Student: The target is a Sel1 domain repeat-containing protein from Desulfatibacillum (possibly just one domain of it), and the binder is a nanobody, each numbered sequentially along its chain.
Target sequence: MKNPHYMYAQAFRSYKNLAAQGHPEAQRLLGMMYENGQGVPKNYLEASRWYEKAASAGDMGGVVRLGLLHANGRGIPKNFVEGCKLFLIAKDMGYPNAQALLDQLTPKMTAEEVAEANALAEEWAPAAQE
Starting nanobody: QVQLQESGGGLVQAGGSLRLSCAASGSIPSNNIMGWYRQAPGKEREFVAGINYEGFTVYADSVKGRFTISRDNAKNTVYLQMNSLKPEDTAVYYCAVKDSDGLLDLFDGYPLGAYWGQGTQVTVSS

In silico complex, binder last:
């Protein structure tokens, strides 16, 4: 079978195996396949779970994509604080243009919400160190 | 179901200018983001500039101050004014459009869920 559906199914199986072994890039890529319905039915919630694993393993792309799901409320409740927290973490990790995401999101937030996101992002960094 | 039609590419001398246009047609998301990417031979596709529906813009550091992105929402068209062109700007330039809740998320070379144009060659001679 030569259609894209068959080829995505083969790729999905390969990334699922690598992601299960803890490879952060594979975890992010598997999340992207769920987000787009490639080789598997589209599922934003499952995408968020794999992005969370990638983010916990230090994958900057996983951190940003998880933040976008929270900020946009796709498959999980919309949460500007969680989105902002994750963009701040990505900025500290050196993700290009993380500031542009923050500049777009923070005007939609209260000062208290921004302060909460900053506090949460600071606690994340010390935990990752330990 | 979404088609992107690019124009304005070509050959230009270093220091010159080009203006790229990209018109989107078909089932275009009502709250979309549009952007420009480029890929030089042997290199990965990279982000150049992006603009959300409200007009918020982002530029790659390598083009800041030289390139200007703009859009006409009535025509679903995005433009890239490229000034002070350098040989390093030589690449195939791709237009992209994506559904968005208004957040700009076109920062990696292959944004998820984007529709892409065919690309237009920009060549800057020294």
């Amino acid at each position: 079978m030569k259609n894209p559906h068959y080829m995505y199914a083969q790729a999905f199986r390969s990334y699922k195996n690598l992601a299960a072994q803890g490879h952060p890039e594979a975890q992010r890529l598997l999340g992207m396949m769920y987000e787009n319905g490639q080789g598997v039915p589209k599922n934003y919630l499952e995408a968020s779970r794999w992005y969370e694993k990638a983010a916990s393993a230090g994958d900057m792309g996983g951190v940003v994509r998880l933040g976008l799901l929270h900020a946009n409320g796709r498959g999980i409740p919309k949460n500007f604080v969680e989105g902002c927290k994750l963009f701040l973490i990505a900025k500290d990790m050196g993700y290009p243009n993380a500031q542009a995401l923050l500049d777009q999101l923070t005007p939609k937030m209260t000062a208290e919400e921004v302060a909460e996101a900053n506090a949460l992002a600071e606690e994340w960094a010390p935990a990752a160190q330990e | 179901q979404v088609q992107l039609q690019e124009s304005g590419g070509g050959l230009v001398q270093a220091g010159g200018s080009l203006r790229l246009s990209c018109a989107a047609s078909g089932s275009i998301p009502s709250n979309n983001i549009m952007g420009w990417y480029r890929q030089a031979p042997g290199k990965e596709r990279e982000f150049v500039a992006g603009i959300n529906y409200e007009g918020f813009t982002v530029y790659a550091d390598s083009v800041k101050g030289r390139f200007t992105i703009s859009r006409d929402n009535a025509k679903n068209t995005v433009y890239l004014q490229m000034n002070s062109l350098k040989p390093e700007d030589t690449a195939v330039y791709y237009c992209a459009v994506k559904d968005s809740d208004g957040l700009l998320d076109l920062f990696d070379g292959y944004p998820l869920g984007a529709y892409w144009g065919q690309g237009t060659q920009v060549t800057v001679s020294s």
Every structure and every effect on binding discussed here is a computer model's prediction about the interface, not a measurement.

Student: The first variant is F56S+F107L+Y110E, with F56 in CDR2 and the other two in CDR3. What do the old residues touch, and what happens?

Tutor: For the starting nanobody, the model settles on no reliable placement, so no contacts can be assigned to F56, F107 or Y110. The variant is predicted to be tolerated, ranking about level with the start. Its own placement is just as uncertain, so the contacts explain nothing, and the start remains the incumbent.

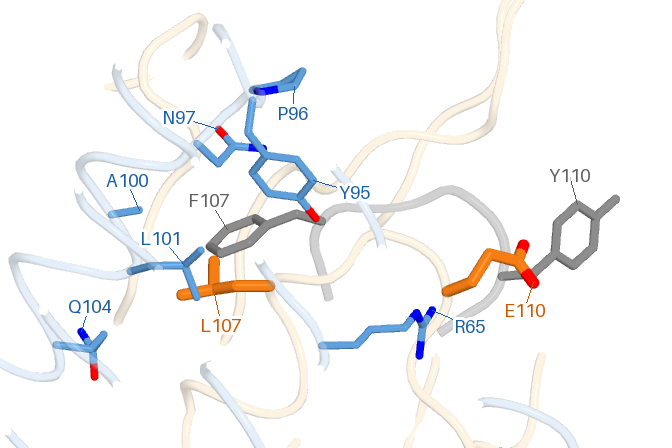
Close-up of F107L and Y110E, with old side chains gray, new ones orange and target residues blue, among them R65, Y95 and N97. Dashes in these pictures mark polar contacts in a single prediction; the text goes by what most predictions agree on, which may be fewer bonds.

Student: Next is D101Q+G102K+D108M, all in CDR3. Does removing two acids and adding a lysine help?

Tutor: The old residues still have no dependable contacts. Against the incumbent, this variant is less likely to bind, by the model. The new side chains aren't placed reliably either. The loop's charge shifts strongly away from negative, which may matter, but no contact confirms it. The incumbent stays.

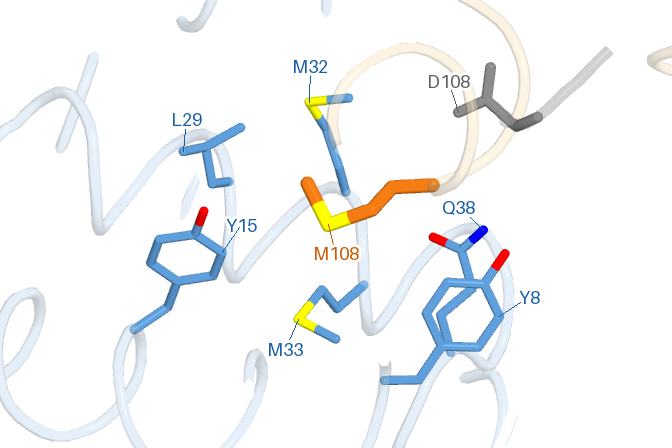
Close-up of D108M, the old binder laid onto the new pose, with target residues including M32, M33 and Q38.

Student: What about L103N+L104R+D108W? That makes two neighboring CDR3 leucines polar or charged and turns an aspartate into a large aromatic.

Tutor: Nothing certain is known about what L103, L104 or D108 touch in the incumbent. The variant is predicted to be damaging, and it gains no trustworthy contacts. Losing two nonpolar side chains is a possible reason, though D108W could equally be to blame. The start is kept.

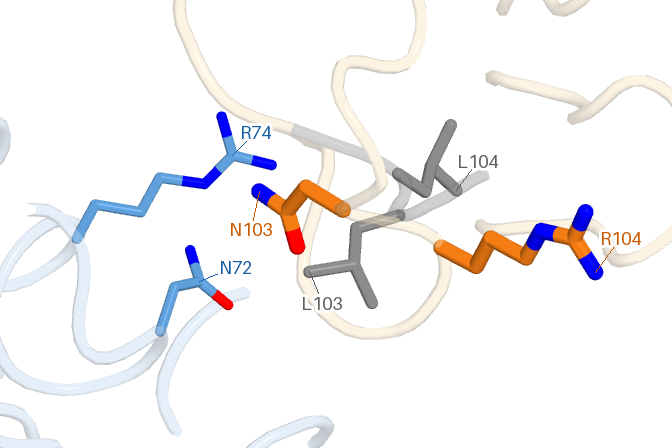
Close-up of L103N and L104R, the old binder laid onto the new pose, with target residues N72 and R74.

Student: Then N52D+D105Q+F107P: a new acid in CDR2, and in CDR3 a lost acid and a proline.

Tutor: Again, the old residues have no firm partners. The model expects this variant to reduce affinity relative to the incumbent, and the new residues find no clear partners. Proline restricts a backbone, so F107P may disturb the loop, but the three mutations can't be separated. Nothing is carried forward.

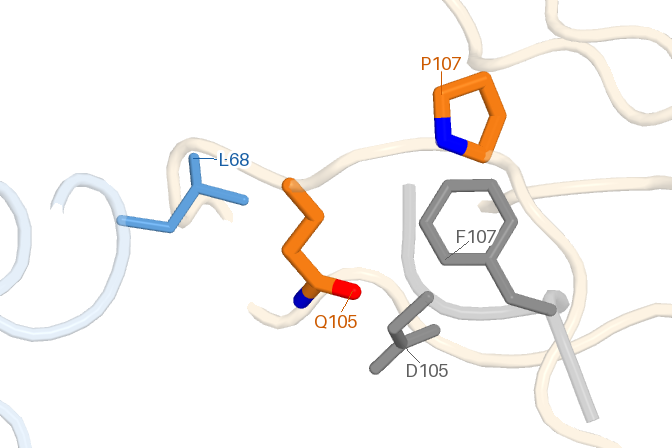
Close-up of D105Q and F107P, the old binder laid onto the new pose, with target residue L68.

Student: Y59E+D101P+L112F puts a charge in CDR2, a proline early in CDR3 and a larger aromatic near its end. Better or worse?

Tutor: Worse: it is predicted to be damaging compared with the incumbent. Y59, D101 and L112 had no reliable contacts beforehand, and their replacements have none afterward, so the contacts offer no explanation. The start is still the incumbent.

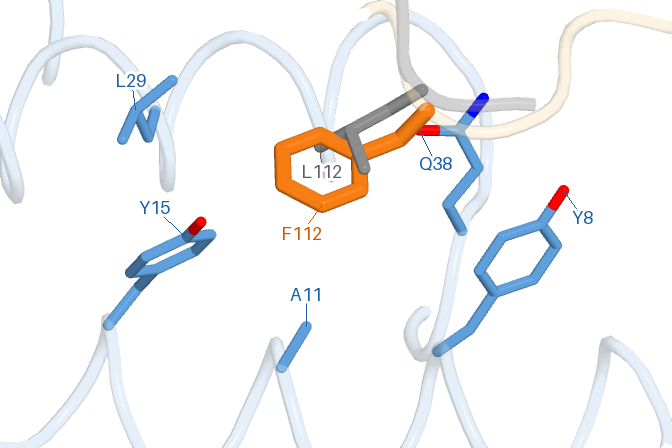
Close-up of L112F, the old binder laid onto the new pose, with target residues including Y8, A11 and L29.

Student: L103M+L104P+D105E looks gentler, since M103 stays nonpolar and E105 stays acidic. P104 is the odd one out.

Tutor: The old contacts are as uncertain as before. Even so, the variant is less likely to bind than the incumbent, by the model. No new contact can be trusted. The proline is a plausible suspect, but nothing isolates it, and the incumbent is unchanged.

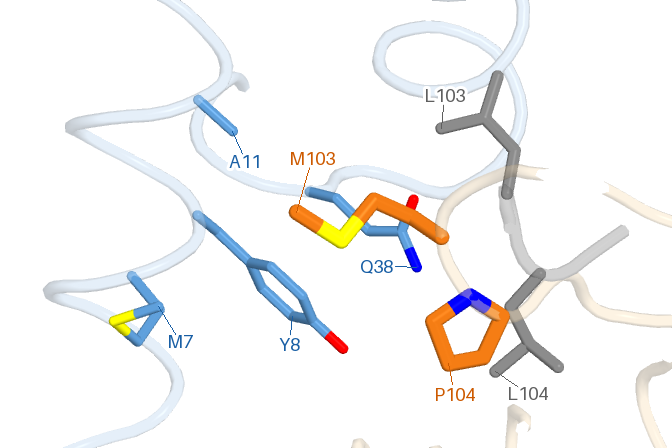
Close-up of L103M and L104P, the old binder laid onto the new pose, with target residues including M7, Y8 and Q38.

Student: And D99F+D101E+L112R, again all in CDR3?

Tutor: With no settled contacts for D99, D101 or L112 to begin with, we have only the ranking, and it falls: this variant is expected to reduce affinity. R112 exchanges a nonpolar side chain for a charged one, which may be unwelcome, but its surroundings aren't reliably modelled. The start stays.

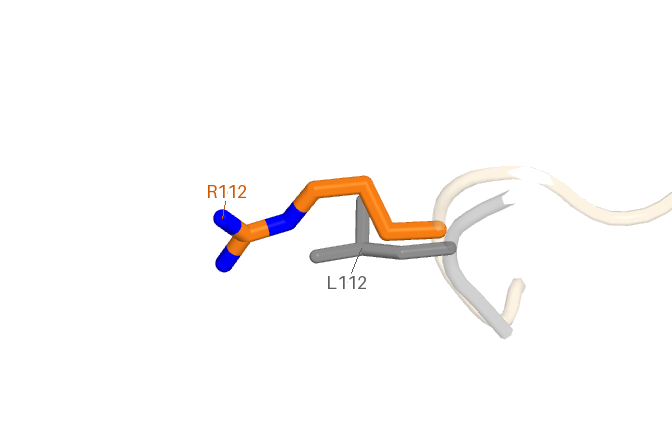
Close-up of L112R, the old binder laid onto the new pose, with no target residue near enough to be drawn.

Student: G102A+L104T+Y110H makes smaller changes in CDR3. Does the incumbent improve?

Tutor: It doesn't. The variant is predicted to be damaging, and neither the old nor the new residues have dependable contacts. L104T swaps a nonpolar side chain for a smaller, more polar one, a possible cause that remains unproven. The incumbent is still the starting sequence.

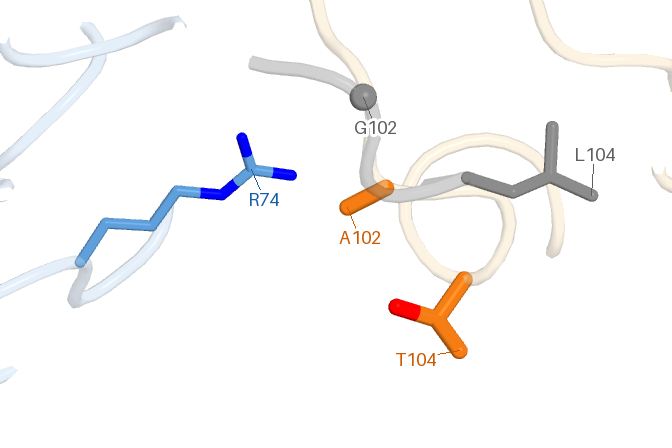
Close-up of G102A and L104T, the old binder laid onto the new pose, with target residue R74.

Student: G102S+F107L+Y110E reuses two mutations from the first variant, with G102S in place of F56S. What now?

Tutor: The old residues have no assignable contacts, but this variant is predicted to be strongly advantageous, and it becomes the incumbent. The model now places the nanobody with some confidence. S102 hydrogen-bonds to target N72. L107 packs against N97, A100 and L101, while its backbone hydrogen-bonds to Y95 and N97. E110 makes only slight contact with R65. Serine offers a polar group that glycine lacks, which probably helps, although F56 is also restored relative to the first variant.

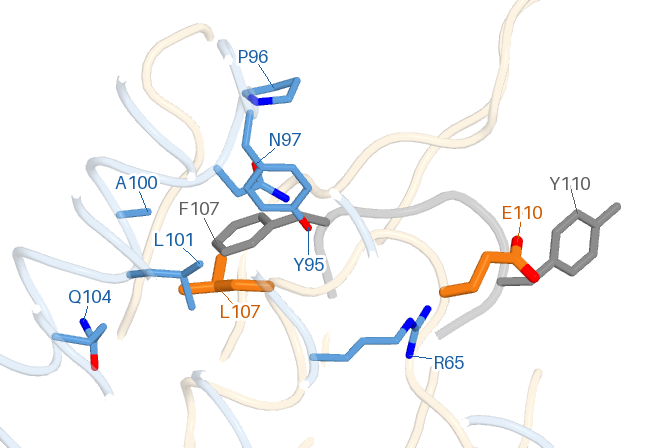
Close-up of F107L and Y110E, with target residues including R65, Y95, N97 and L101.

Student: On that incumbent, T57I+D105Y+L107V. What do the three residues do first?

Tutor: T57, in CDR2, grazes Q104. In CDR3, D105 hydrogen-bonds to N72 and forms a salt bridge with R74, while L107 has the contacts just described. The variant is far less likely to bind, by the model, and the confident placement disappears. Tyrosine can't replace aspartate's negative charge beside R74, a likely contributor, but the three mutations came together. The incumbent holds.

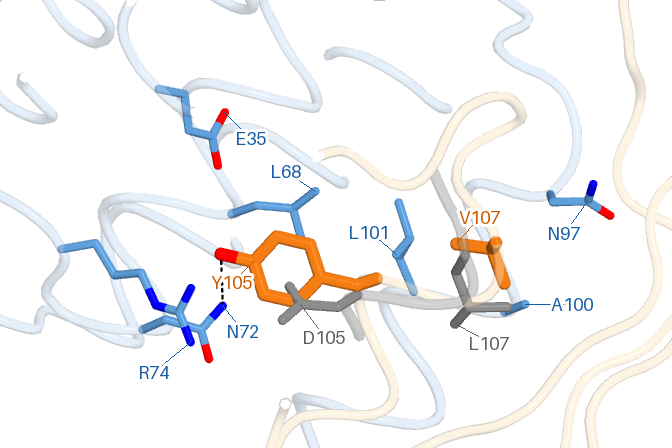
Close-up of D105Y and L107V, with target residues including N72, R74, N97 and A100.

Student: N31T+I33V+G109E changes two CDR1 residues and one in CDR3. Do they touch the target?

Tutor: N31 and I33 have no steady contact with it, and G109 hydrogen-bonds to Y95 through its backbone. The variant is expected to enhance affinity, so all three mutations are carried forward. T31 and V33 still make no steady contact. E109 keeps the backbone hydrogen bond and also packs against Y95. That extra packing, impossible for a glycine without a side chain, is the likeliest visible reason, though the CDR1 changes aren't ruled out.

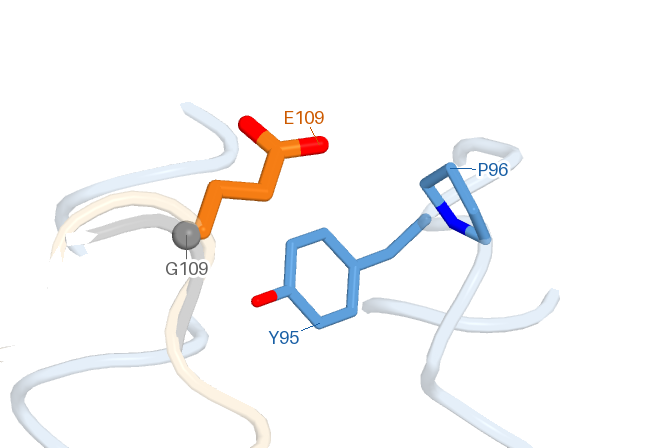
Close-up of G109E, with target residues Y95 and P96.

Student: Now S102A+L103R+E109D. S102 bonds to N72 and E109 packs on Y95, but what about L103?

Tutor: L103 packs against Q104. Compared with the new incumbent, the variant is predicted to be severely damaging, and none of the three replacements keeps a reliable contact. Alanine's side chain can't hydrogen-bond to N72, which probably hurts, but L103R and E109D may share the blame. The incumbent stays.

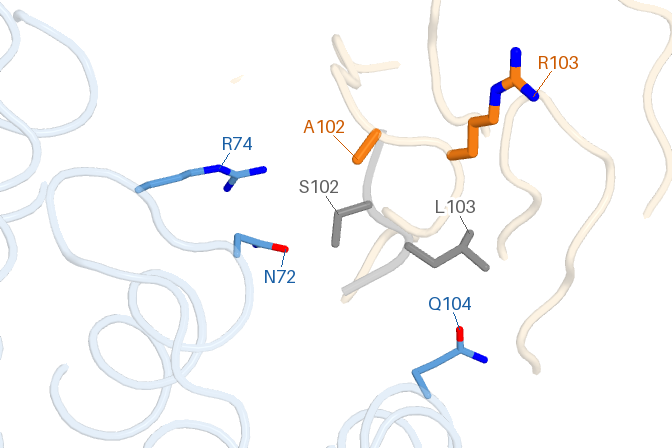
Close-up of S102A and L103R, the variant laid onto the earlier design's pose, with target residues N72, R74 and Q104.

Student: S102D+L107A+E110K keeps a polar residue at 102, shrinks 107 and reverses the charge at 110. What does E110 do in the incumbent?

Tutor: Its backbone hydrogen-bonds to R65, while S102 and L107 keep their earlier contacts. By the model, this variant is much less likely to bind, and its placement is no longer dependable. Lysine would bring a second positive charge near R65, a plausible problem, but the smaller A107 could matter as much. Nothing changes in the incumbent.

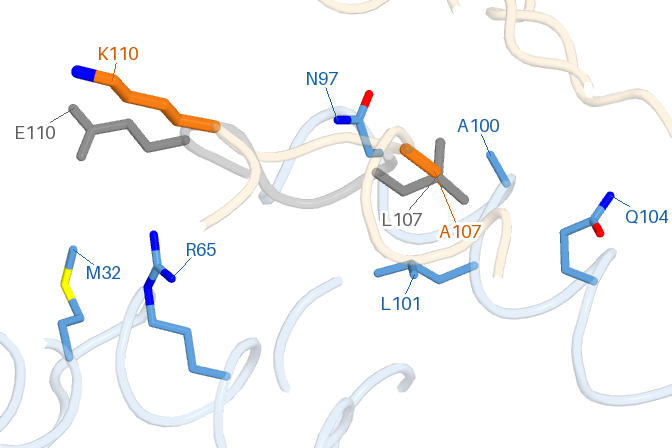
Close-up of L107A and E110K, the variant laid onto the earlier design's pose, with target residues including R65, N97 and A100.

Student: T57S+D108M+L112M?

Tutor: In the incumbent, T57 hydrogen-bonds to Q104 through its backbone, D108 forms a salt bridge with R65 and packs on L68, and L112 packs on M32 and E35. The variant is expected to reduce affinity greatly, yet the pose remains readable. S57 only grazes Q104. M108 packs on V64, R65, L68 and L101, and M112 on M32 and N36. Elsewhere, S100 gains a hydrogen bond to R74 and L104 packs on L68 and F87, but D105 loses its bond to N72. The extra packing evidently doesn't compensate, perhaps because methionine can't form the salt bridge to R65. The incumbent survives.

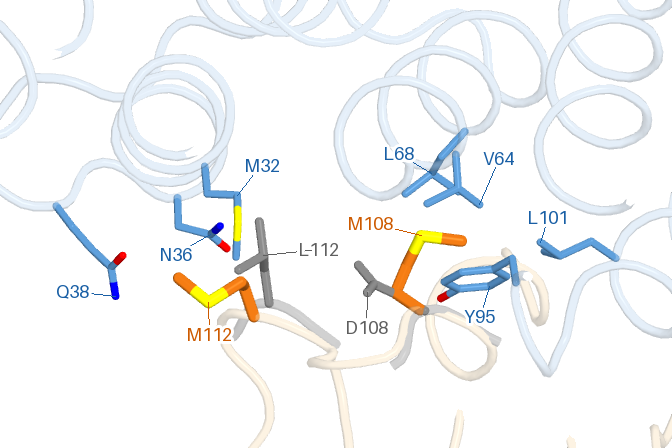
Close-up of D108M and L112M, with target residues including M32, N36, R65 and L68.

Student: V58T+Y59F+L103N: two CDR2 mutations and one in CDR3. What is at stake?

Tutor: V58 and L103 both pack on Q104, and Y59 lightly touches A100. The variant is predicted to be highly damaging, with no trustworthy contacts left. T58 and N103 are more polar than the residues they replace, which may weaken that packing, though Y59F can't be excluded. The incumbent is retained.

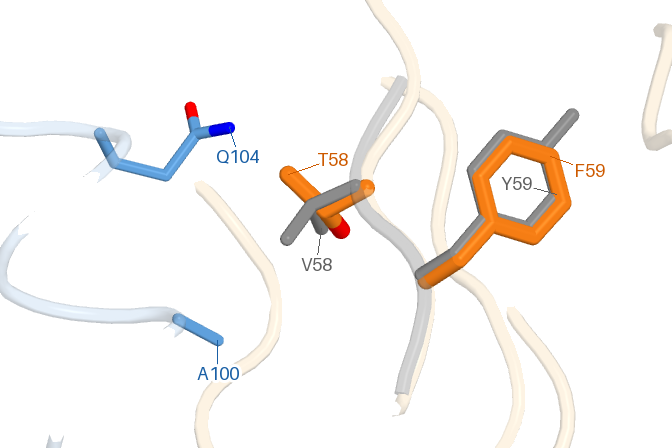
Close-up of V58T and Y59F, the variant laid onto the earlier design's pose, with target residues A100 and Q104.

Student: That was the last variant. Which design finishes best?

Tutor: The incumbent: the start plus N31T+I33V+G102S+F107L+G109E+Y110E. It is predicted to be far more likely to bind than the start, with moderate confidence in its interface.
Final nanobody: QVQLQESGGGLVQAGGSLRLSCAASGSIPSTNVMGWYRQAPGKEREFVAGINYEGFTVYADSVKGRFTISRDNAKNTVYLQMNSLKPEDTAVYYCAVKDSDSLLDLLDEEPLGAYWGQGTQVTVSS

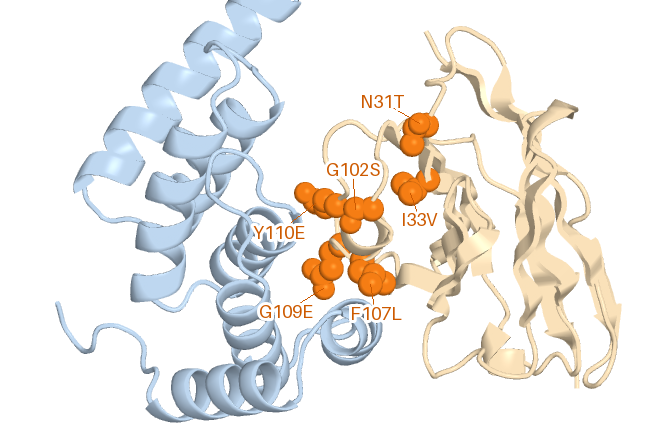
The whole final complex, target pale blue and nanobody pale orange, with the side chains that differ from the start as orange spheres.

Student: So what does this target want from a binder?

Tutor: The predictions favor a CDR3-led interface with CDR2 in support.

Acids suit the positions facing the target's arginines: D105 pairs with R74 and D108 with R65. Every replacement tried there ranks lower, even D105E, though always alongside other mutations. At 110, glutamate appears in the best design, and lysine is best avoided near R65.

Leucine is favored at 107, against N97, A100 and L101, and at 112, against M32 and E35. L103 and L104 pack around Q104, with L104 also reaching L101. Polar or charged substitutes at 103 and 104 all appear in lower-ranked variants, but so do L103M and L107V, so being nonpolar may not be enough.

Serine is favored at 102, beside N72; alanine, lysine and aspartate all appear in losing variants. Glutamate at 109 adds packing on Y95. In CDR2, T57 and V58 meet Q104 and are best left alone. K64, in the framework, was never varied and pairs with D103. Since mutations always came in threes, these are leanings to test one at a time.